Engineer: A tryptophan sits among leucines and alanines on the helical face of our target, a PIN domain-containing protein from Alphaproteobacteria.

The target sequence is: MRCGVATSRPFFDTNVLVYLIASESARAQRSAAIMAAGGCVSVQVLNEFVSVTRRKQSLDWDAVEAWLDLFRSDLTVVPMTSETQARATAIARRRQINIYDATILAAAEQAGCDVVFTEDLQHGQVIGGLTIRNPFLDP

The starting nanobody is: DVQLVESGGGLVQPGGSLRLSCAASESLANINVVAWYRQGPGEQRELVAVITKRGHTWYADSVKGRFTISRDNAKNMVYLLMSNLRPEDTAVYYCNRFYKEPWGQGTQVTVSS

Predicted starting complex, target first:
């Protein structure tokens, strides 16, 4: 039986992007591997990337812009609308999860994704049409 | 299907300098990101420096202040100028588009007294 009739459409949470620039080689390589065929992020994820890398890693603005250039060119950036926000609150209430994780899920649904790569939700969980995967767990 | 070919490696003493070259088979103006990586003996490949089409750059902490990445669109070349080299900079150096197979053959840099 042949697999691969439809392409997987992953959504990446902020830490996937942040680990690309971390000094720890294993996580950087894992992030690069899962992003190799492209995928989606939201505007919120990009803003969180800026906040984290400026604050915790002290990247200068030229470095931040270098990474944003790459993300905007190689990934699909999902816009954030009032409809996205309304969906996020519905998910947060129904699933009893924080609004920021729920917004990741809402944006991923909006983009038609089938997988969300994140550390912040239970690996293997299925939420709507989304499979949650933590790519940094041991094999 | 852009090919990137590395050259310019060699043997250099600690404190020395070397310039690596990355030749693109197609117009560099159509390539959004070029990165240099290195892989030391028995190590995994690590990201060293990035340059984007807009000219923004990033450097790993281990090389910041010593290495300079640049691009010349007219020549379809990306360069890595390595200064104040240390033995731990010994590695095979690769240039690539970010996340893209295949990798080139690389160019060996050996820093030894």
């Amino acid at each position: 039986m042949r697999c691969g009739v439809a392409t997987s459409r992953p959504f990446f949470d902020t830490n996937v992007l942040v680990y690309l620039i971390a000094s720890e080689s294993a996580r950087a390589q894992r992030s690069a591997a899962i992003m190799a065929a492209g995928g989606c992020v939201s505007v919120q994820v990009l803003n969180e990337f800026v906040s984290v890398t400026r604050r915790k890693q002290s990247l200068d603005w030229d470095a931040v812009e270098a990474w944003l250039d790459l993300f905007r060119s190689d990934l699909t950036v999902v816009p954030m609308t009032s409809e996205t926000q309304a969906r996020a609150t519905a998910i947060a209430r129904r699933r009893q999860i924080n609004i920021y994780d729920a917004t990741i899920l809402a944006a991923a649904e909006q983009a038609g994704c089938d997988v969300v790569f994140t550390e912040d939700l239970q690996h293997g969980q299925v939420i709507g049409g989304l499979t949650i995967r933590n790519p940094f767990l041991d094999p | 299907d852009v090919q990137l070919v590395e050259s310019g490696g060699g043997l250099v003493q600690p404190g020395g300098s070397l310039r690596l070259s990355c030749a693109a088979s197609e117009s560099l103006a159509n390539i959004n990101v070029v990165a240099w990586y290195r892989q030391g003996p028995g190590e995994q490949r690590e990201l060293v420096a990035v340059i984007t089409k807009r000219g923004h750059t990033w450097y790993a902490d281990s090389v910041k202040g010593r290495f300079t990445i640049s691009r010349d669109n007219a020549k379809n070349m990306v360069y890595l100028l390595m200064s104040n080299l240390r033995p731990e900079d010994t590695a095979v150096y690769y240039c690539n588009r970010f996340y893209k197979e295949p990798w080139g053959q690389g160019t060996q840099v050996t820093v030894s007294s």

How does the binder meet that tryptophan?

Analyst: Numbering runs sequentially along each chain, without an antibody scheme. The binder's L47, W58 and F98 rest against that residue, target W67, while CDR2 reaches the target's acidic D62, E65 and D69. All structures and changes in binding here come from computation, not measurement.

Engineer: What does F98V do in the binder's CDR3?

Analyst: Predicted binding is essentially unchanged. The phenylalanine touches target L20, W67 and L70, whereas valine reaches only L70, so the ring seems dispensable. The starting design remains the parent sequence, our best so far.

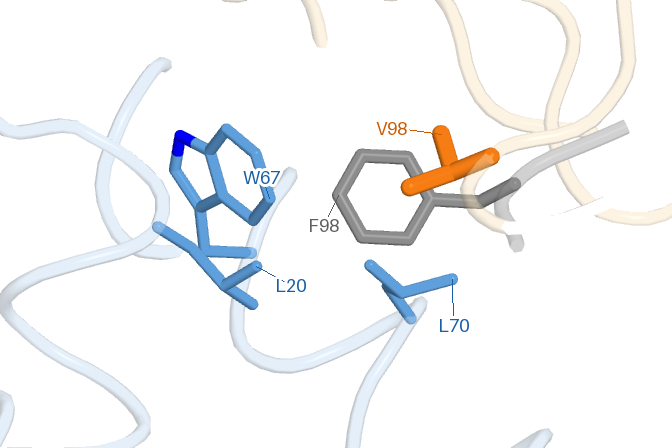
F98V is shown beside target L20, W67 and L70, with the old side chain gray, the new one orange and target residues blue. Dashes in these pictures mark polar contacts in a single prediction; the text counts only contacts that most of the models share.

Engineer: And T52S, in CDR2?

Analyst: The modelled interaction gets stronger, and this becomes the parent sequence. Serine keeps the hydrogen bond and packing with target D69 but leaves A66. Dropping a methyl group may let the loop settle closer.

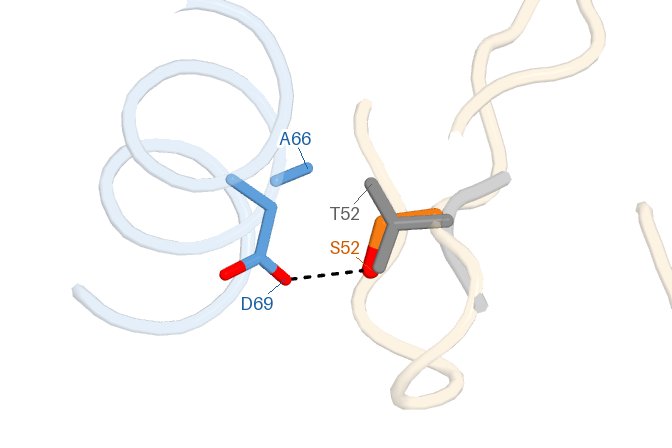
T52S is shown with target A66 and D69.

Engineer: What about S52P?

Analyst: It is a far poorer predicted binder. No reliable pose emerges, so its contacts are unknown. Proline lacks the hydroxyl that suits target D69 and constrains the backbone, and either could matter.

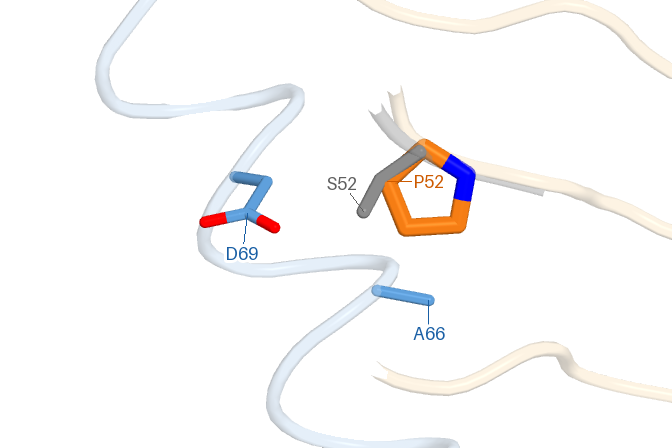
S52P is overlaid on the earlier design's pose, near target A66 and D69.

Engineer: How does T57M+F98Y+Y99F fare?

Analyst: The modelled interaction weakens. Methionine retains the backbone bonds to target D62 and A63 but loses threonine's additional hydrogen bond to D62. Binder Y98 touches the same residues as phenylalanine, while F99 adds target L20, M35 and L70 to A32. The lost bond is one possible cause, though no replacement is isolated.

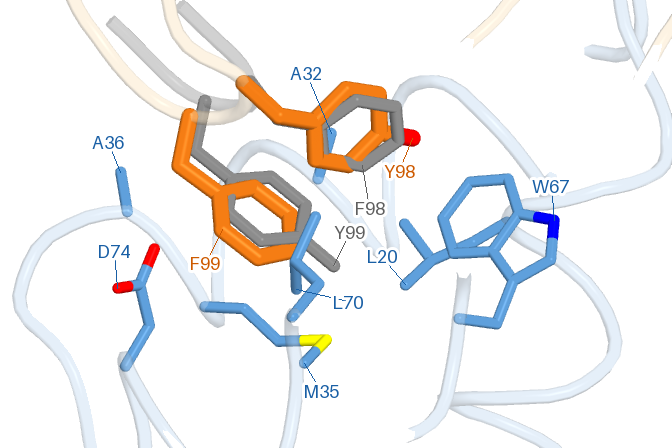
Y99F and F98Y are shown with target L20, A32, M35, W67 and L70.

Engineer: What comes of N30S+S52D+H56Y?

Analyst: Predicted binding falls sharply, and the complex cannot be placed with confidence. In the parent sequence, N30 has no stable contact, while S52 and H56 hydrogen-bond to target D69 and D62. Aspartate might repel D69, and tyrosine might fit poorly where histidine sat.

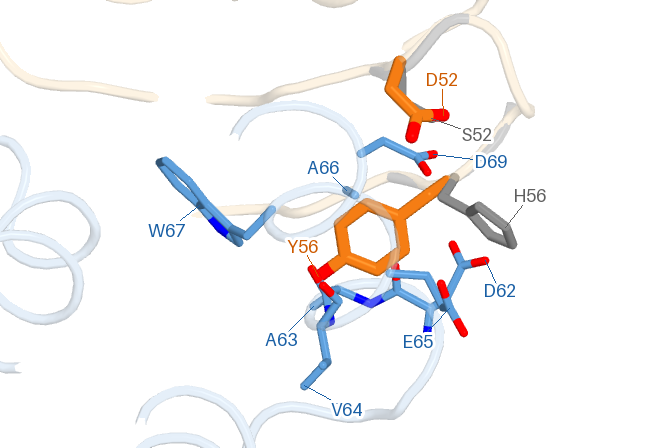
H56Y and S52D are overlaid on the earlier design's pose, near target D62, E65, A66 and D69.

Engineer: And T57E+F98Y?

Analyst: This design is a much poorer predicted binder. Glutamate keeps the backbone bonds but trades threonine's other hydrogen bond for a negative charge beside target D62. Repulsion is plausible, although F98Y could contribute despite its unchanged partners.

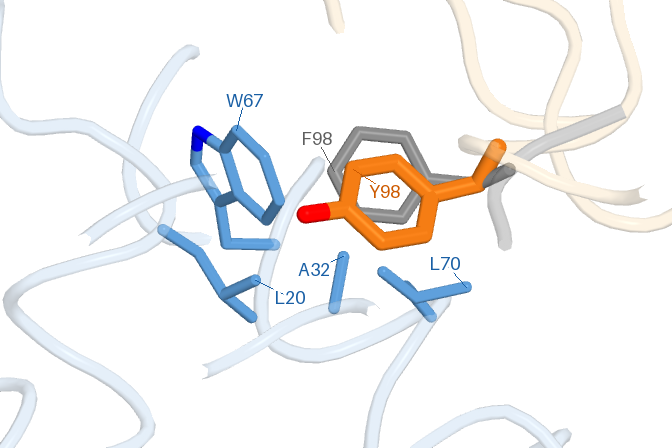
F98Y is shown with target L20, A32, W67 and L70.

Engineer: What happens with R54A+Y99W?

Analyst: The modelled interaction holds about level, so the parent sequence stays. Alanine gives up salt bridges to target E65 and D69, but also removes a positive charge near target R72. Tryptophan still lies against target A32, and binder Q44 gains a hydrogen bond to Q29. Either the salt bridges add little overall or the other changes compensate.

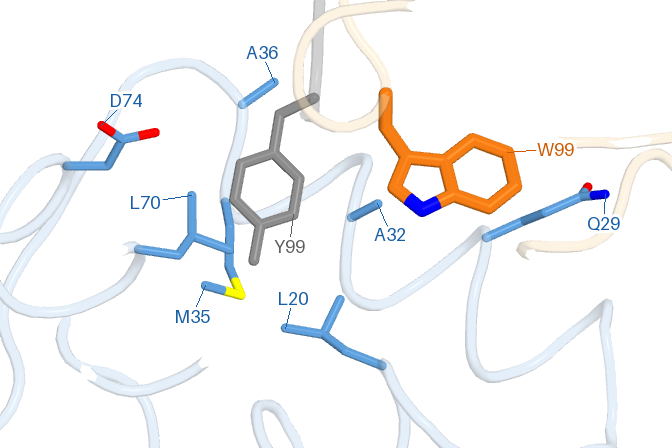
Y99W is shown among target residues including L20, Q29 and A32.

Engineer: How about N32L+F98Y?

Analyst: The modelled interaction gets much weaker. In CDR1, leucine still touches target S73 but cannot make asparagine's hydrogen bond to the D69 backbone. Binder Y98 keeps its partners, yet its hydroxyl may suit that greasy patch poorly. Either replacement could be responsible.

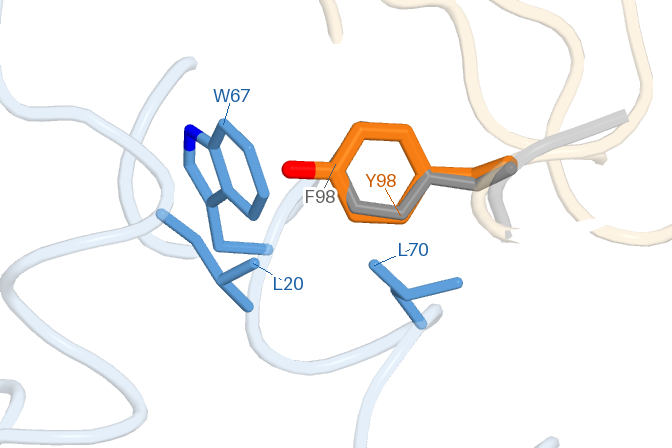
F98Y is shown against target L20, W67 and L70.

Engineer: Where does N32R+R54E+Y99L land?

Analyst: It is a poorer predicted binder. Binder R32 swaps the bond to target D69's backbone for a salt bridge, while E54 loses both of arginine's bridges and only grazes D69. Binder L99 touches target A32 and M35, and Q44 bonds to Q29. An acid facing an acidic helix may outweigh those gains.

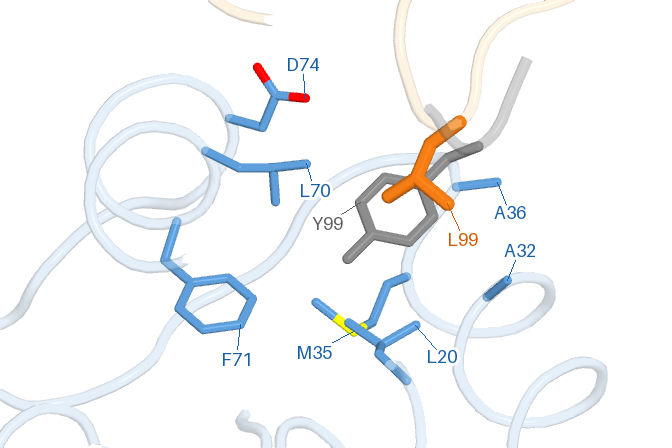
Y99L is shown among target residues including A32 and M35.

Engineer: What does W58L do in CDR2?

Analyst: Predicted binding drops steeply. Leucine still touches target A63 and W67 but no longer L59. Binder V50 also loses W67, and T57 loses its hydrogen bonds to D62, suggesting that the large ring supports its neighbours too.

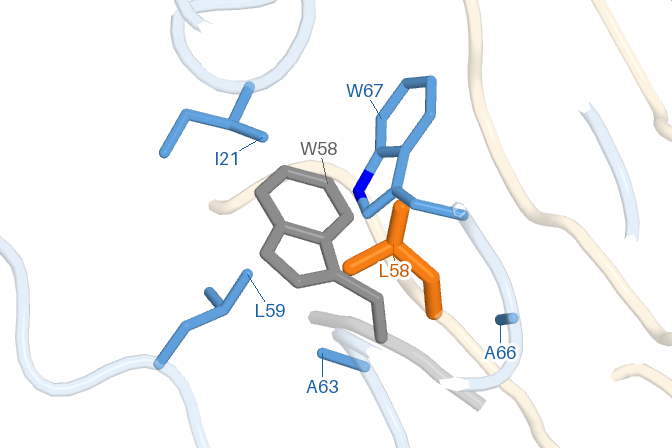
W58L is shown with target I21, L59, A63, A66 and W67.

Engineer: And N32Q+S52T+F98Y?

Analyst: The modelled interaction is far weaker. Glutamine loses the bond to target D69's backbone, threonine regains A66, and tyrosine keeps the same partners. Binder V50 and R54 lose packing against W67 and D69, respectively. This undoes the helpful T52S, and every design containing F98Y has fared worse, though always alongside other replacements.

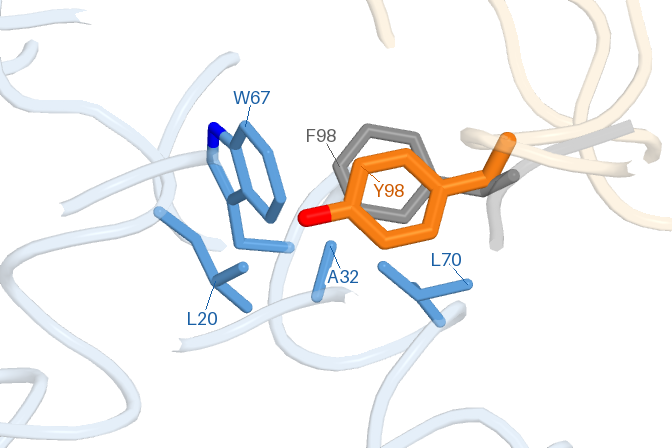
F98Y is shown near target L20, A32, W67 and L70.

Engineer: What about W58Y?

Analyst: Predicted binding barely moves, and the parent sequence keeps W58. Tyrosine preserves the contacts with target L59, A63 and W67 and adds I21. Compared with leucine, this suggests that a broad aromatic ring is what counts.

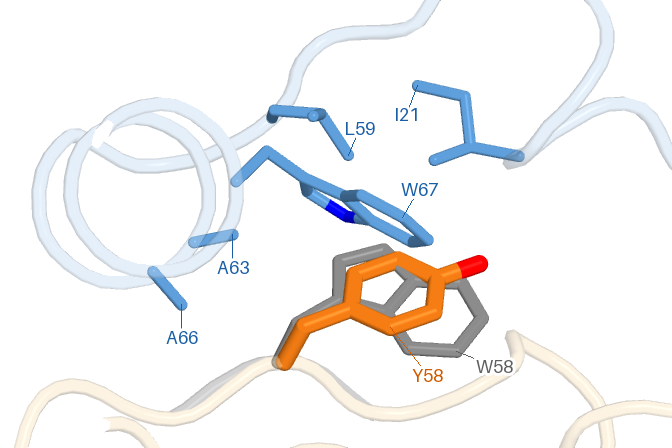
W58Y is shown with target I21, L59, A63, A66 and W67.

Engineer: How does N30S+F98V turn out?

Analyst: It is a better predicted binder and becomes the parent sequence. Binder position 30 has no lasting contact before or after, V98 retains only target L70, and Y99 gains a hydrogen bond to target D74. Since F98V alone was neutral, N30S or the pairing may be responsible, perhaps through loop shape.

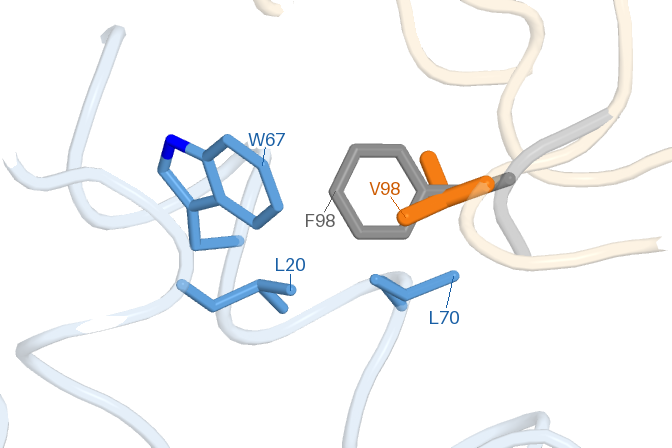
F98V is shown with target L20, W67 and L70.

Engineer: What about V50I+K53N+G55L, all in CDR2?

Analyst: The modelled interaction strengthens, and all three carry forward. Isoleucine keeps target W67 and reaches A66 too. Binder position 53 still has no steady partner, and 55 still just brushes D62. Fuller hydrophobic packing is a reasonable explanation, but the credit cannot be divided.

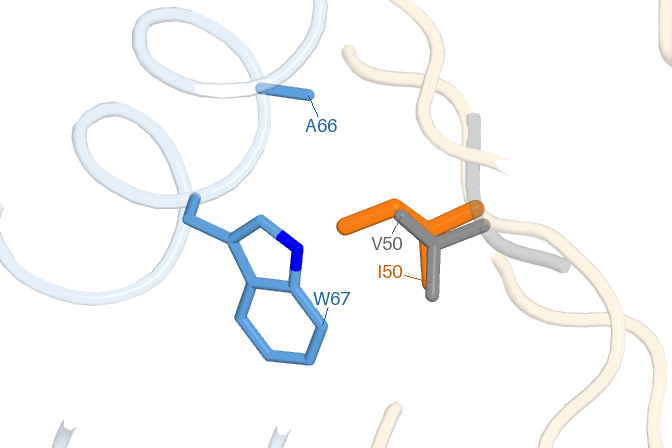
V50I is shown with target A66 and W67.

Engineer: And S30N+I50V+V98F?

Analyst: These reversions give a poorer predicted binder. Binder V50 loses target A66, Y99 loses L20, and position 30 stays out of steady contact. That F98 regains target L20 and W67, and binder R45 makes a backbone bond to Q29, evidently does not compensate.

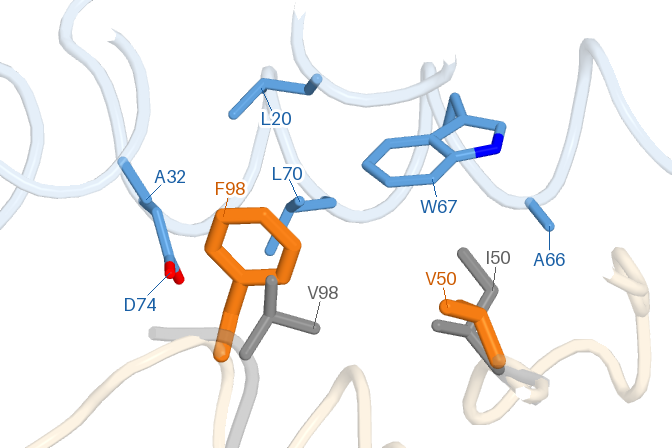
V98F and I50V are shown with target L20, A66, W67 and L70.

Engineer: What does N32H do?

Analyst: The modelled interaction stays much the same, so N32 remains. Histidine touches target S73 but loses the bond to D69's backbone. That bond therefore seems optional, and its loss alone may not explain the other position 32 designs.

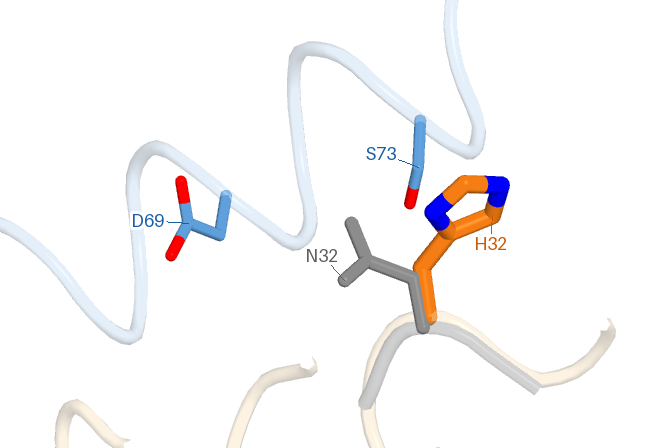
N32H is shown with target D69 and S73.

Engineer: Which design is best overall?

Analyst: The one carrying N30S+V50I+T52S+K53N+G55L+F98V. It is a far better predicted binder than the start, with a confidently modelled interface.

Its sequence is: DVQLVESGGGLVQPGGSLRLSCAASESLASINVVAWYRQGPGEQRELVAIISNRLHTWYADSVKGRFTISRDNAKNMVYLLMSNLRPEDTAVYYCNRVYKEPWGQGTQVTVSS

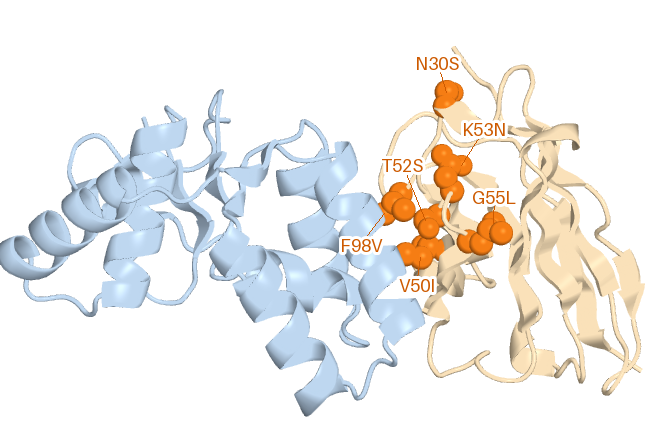
The final complex is shown with the target pale blue, the binder pale orange and side chains differing from the start as orange spheres.

Engineer: So what does this target want from a binder?

Analyst: The predictions favor hydrophobic cover around target W67, with an aromatic at binder position 58 and, less certainly, isoleucine at 50. Valine suffices at 98, against target L70. Along the acidic helix, they favor serine at binder position 52 for D69, with H56 and T57 retained for D62. Asparagine or histidine serves at 32, while R54's salt bridges appear negotiable.

They disfavor proline at 52 and leucine at 58. On evidence from combined replacements only, they also argue against tyrosine at 98 and acids at 52, 54 or 57, which face the target's own negative charges.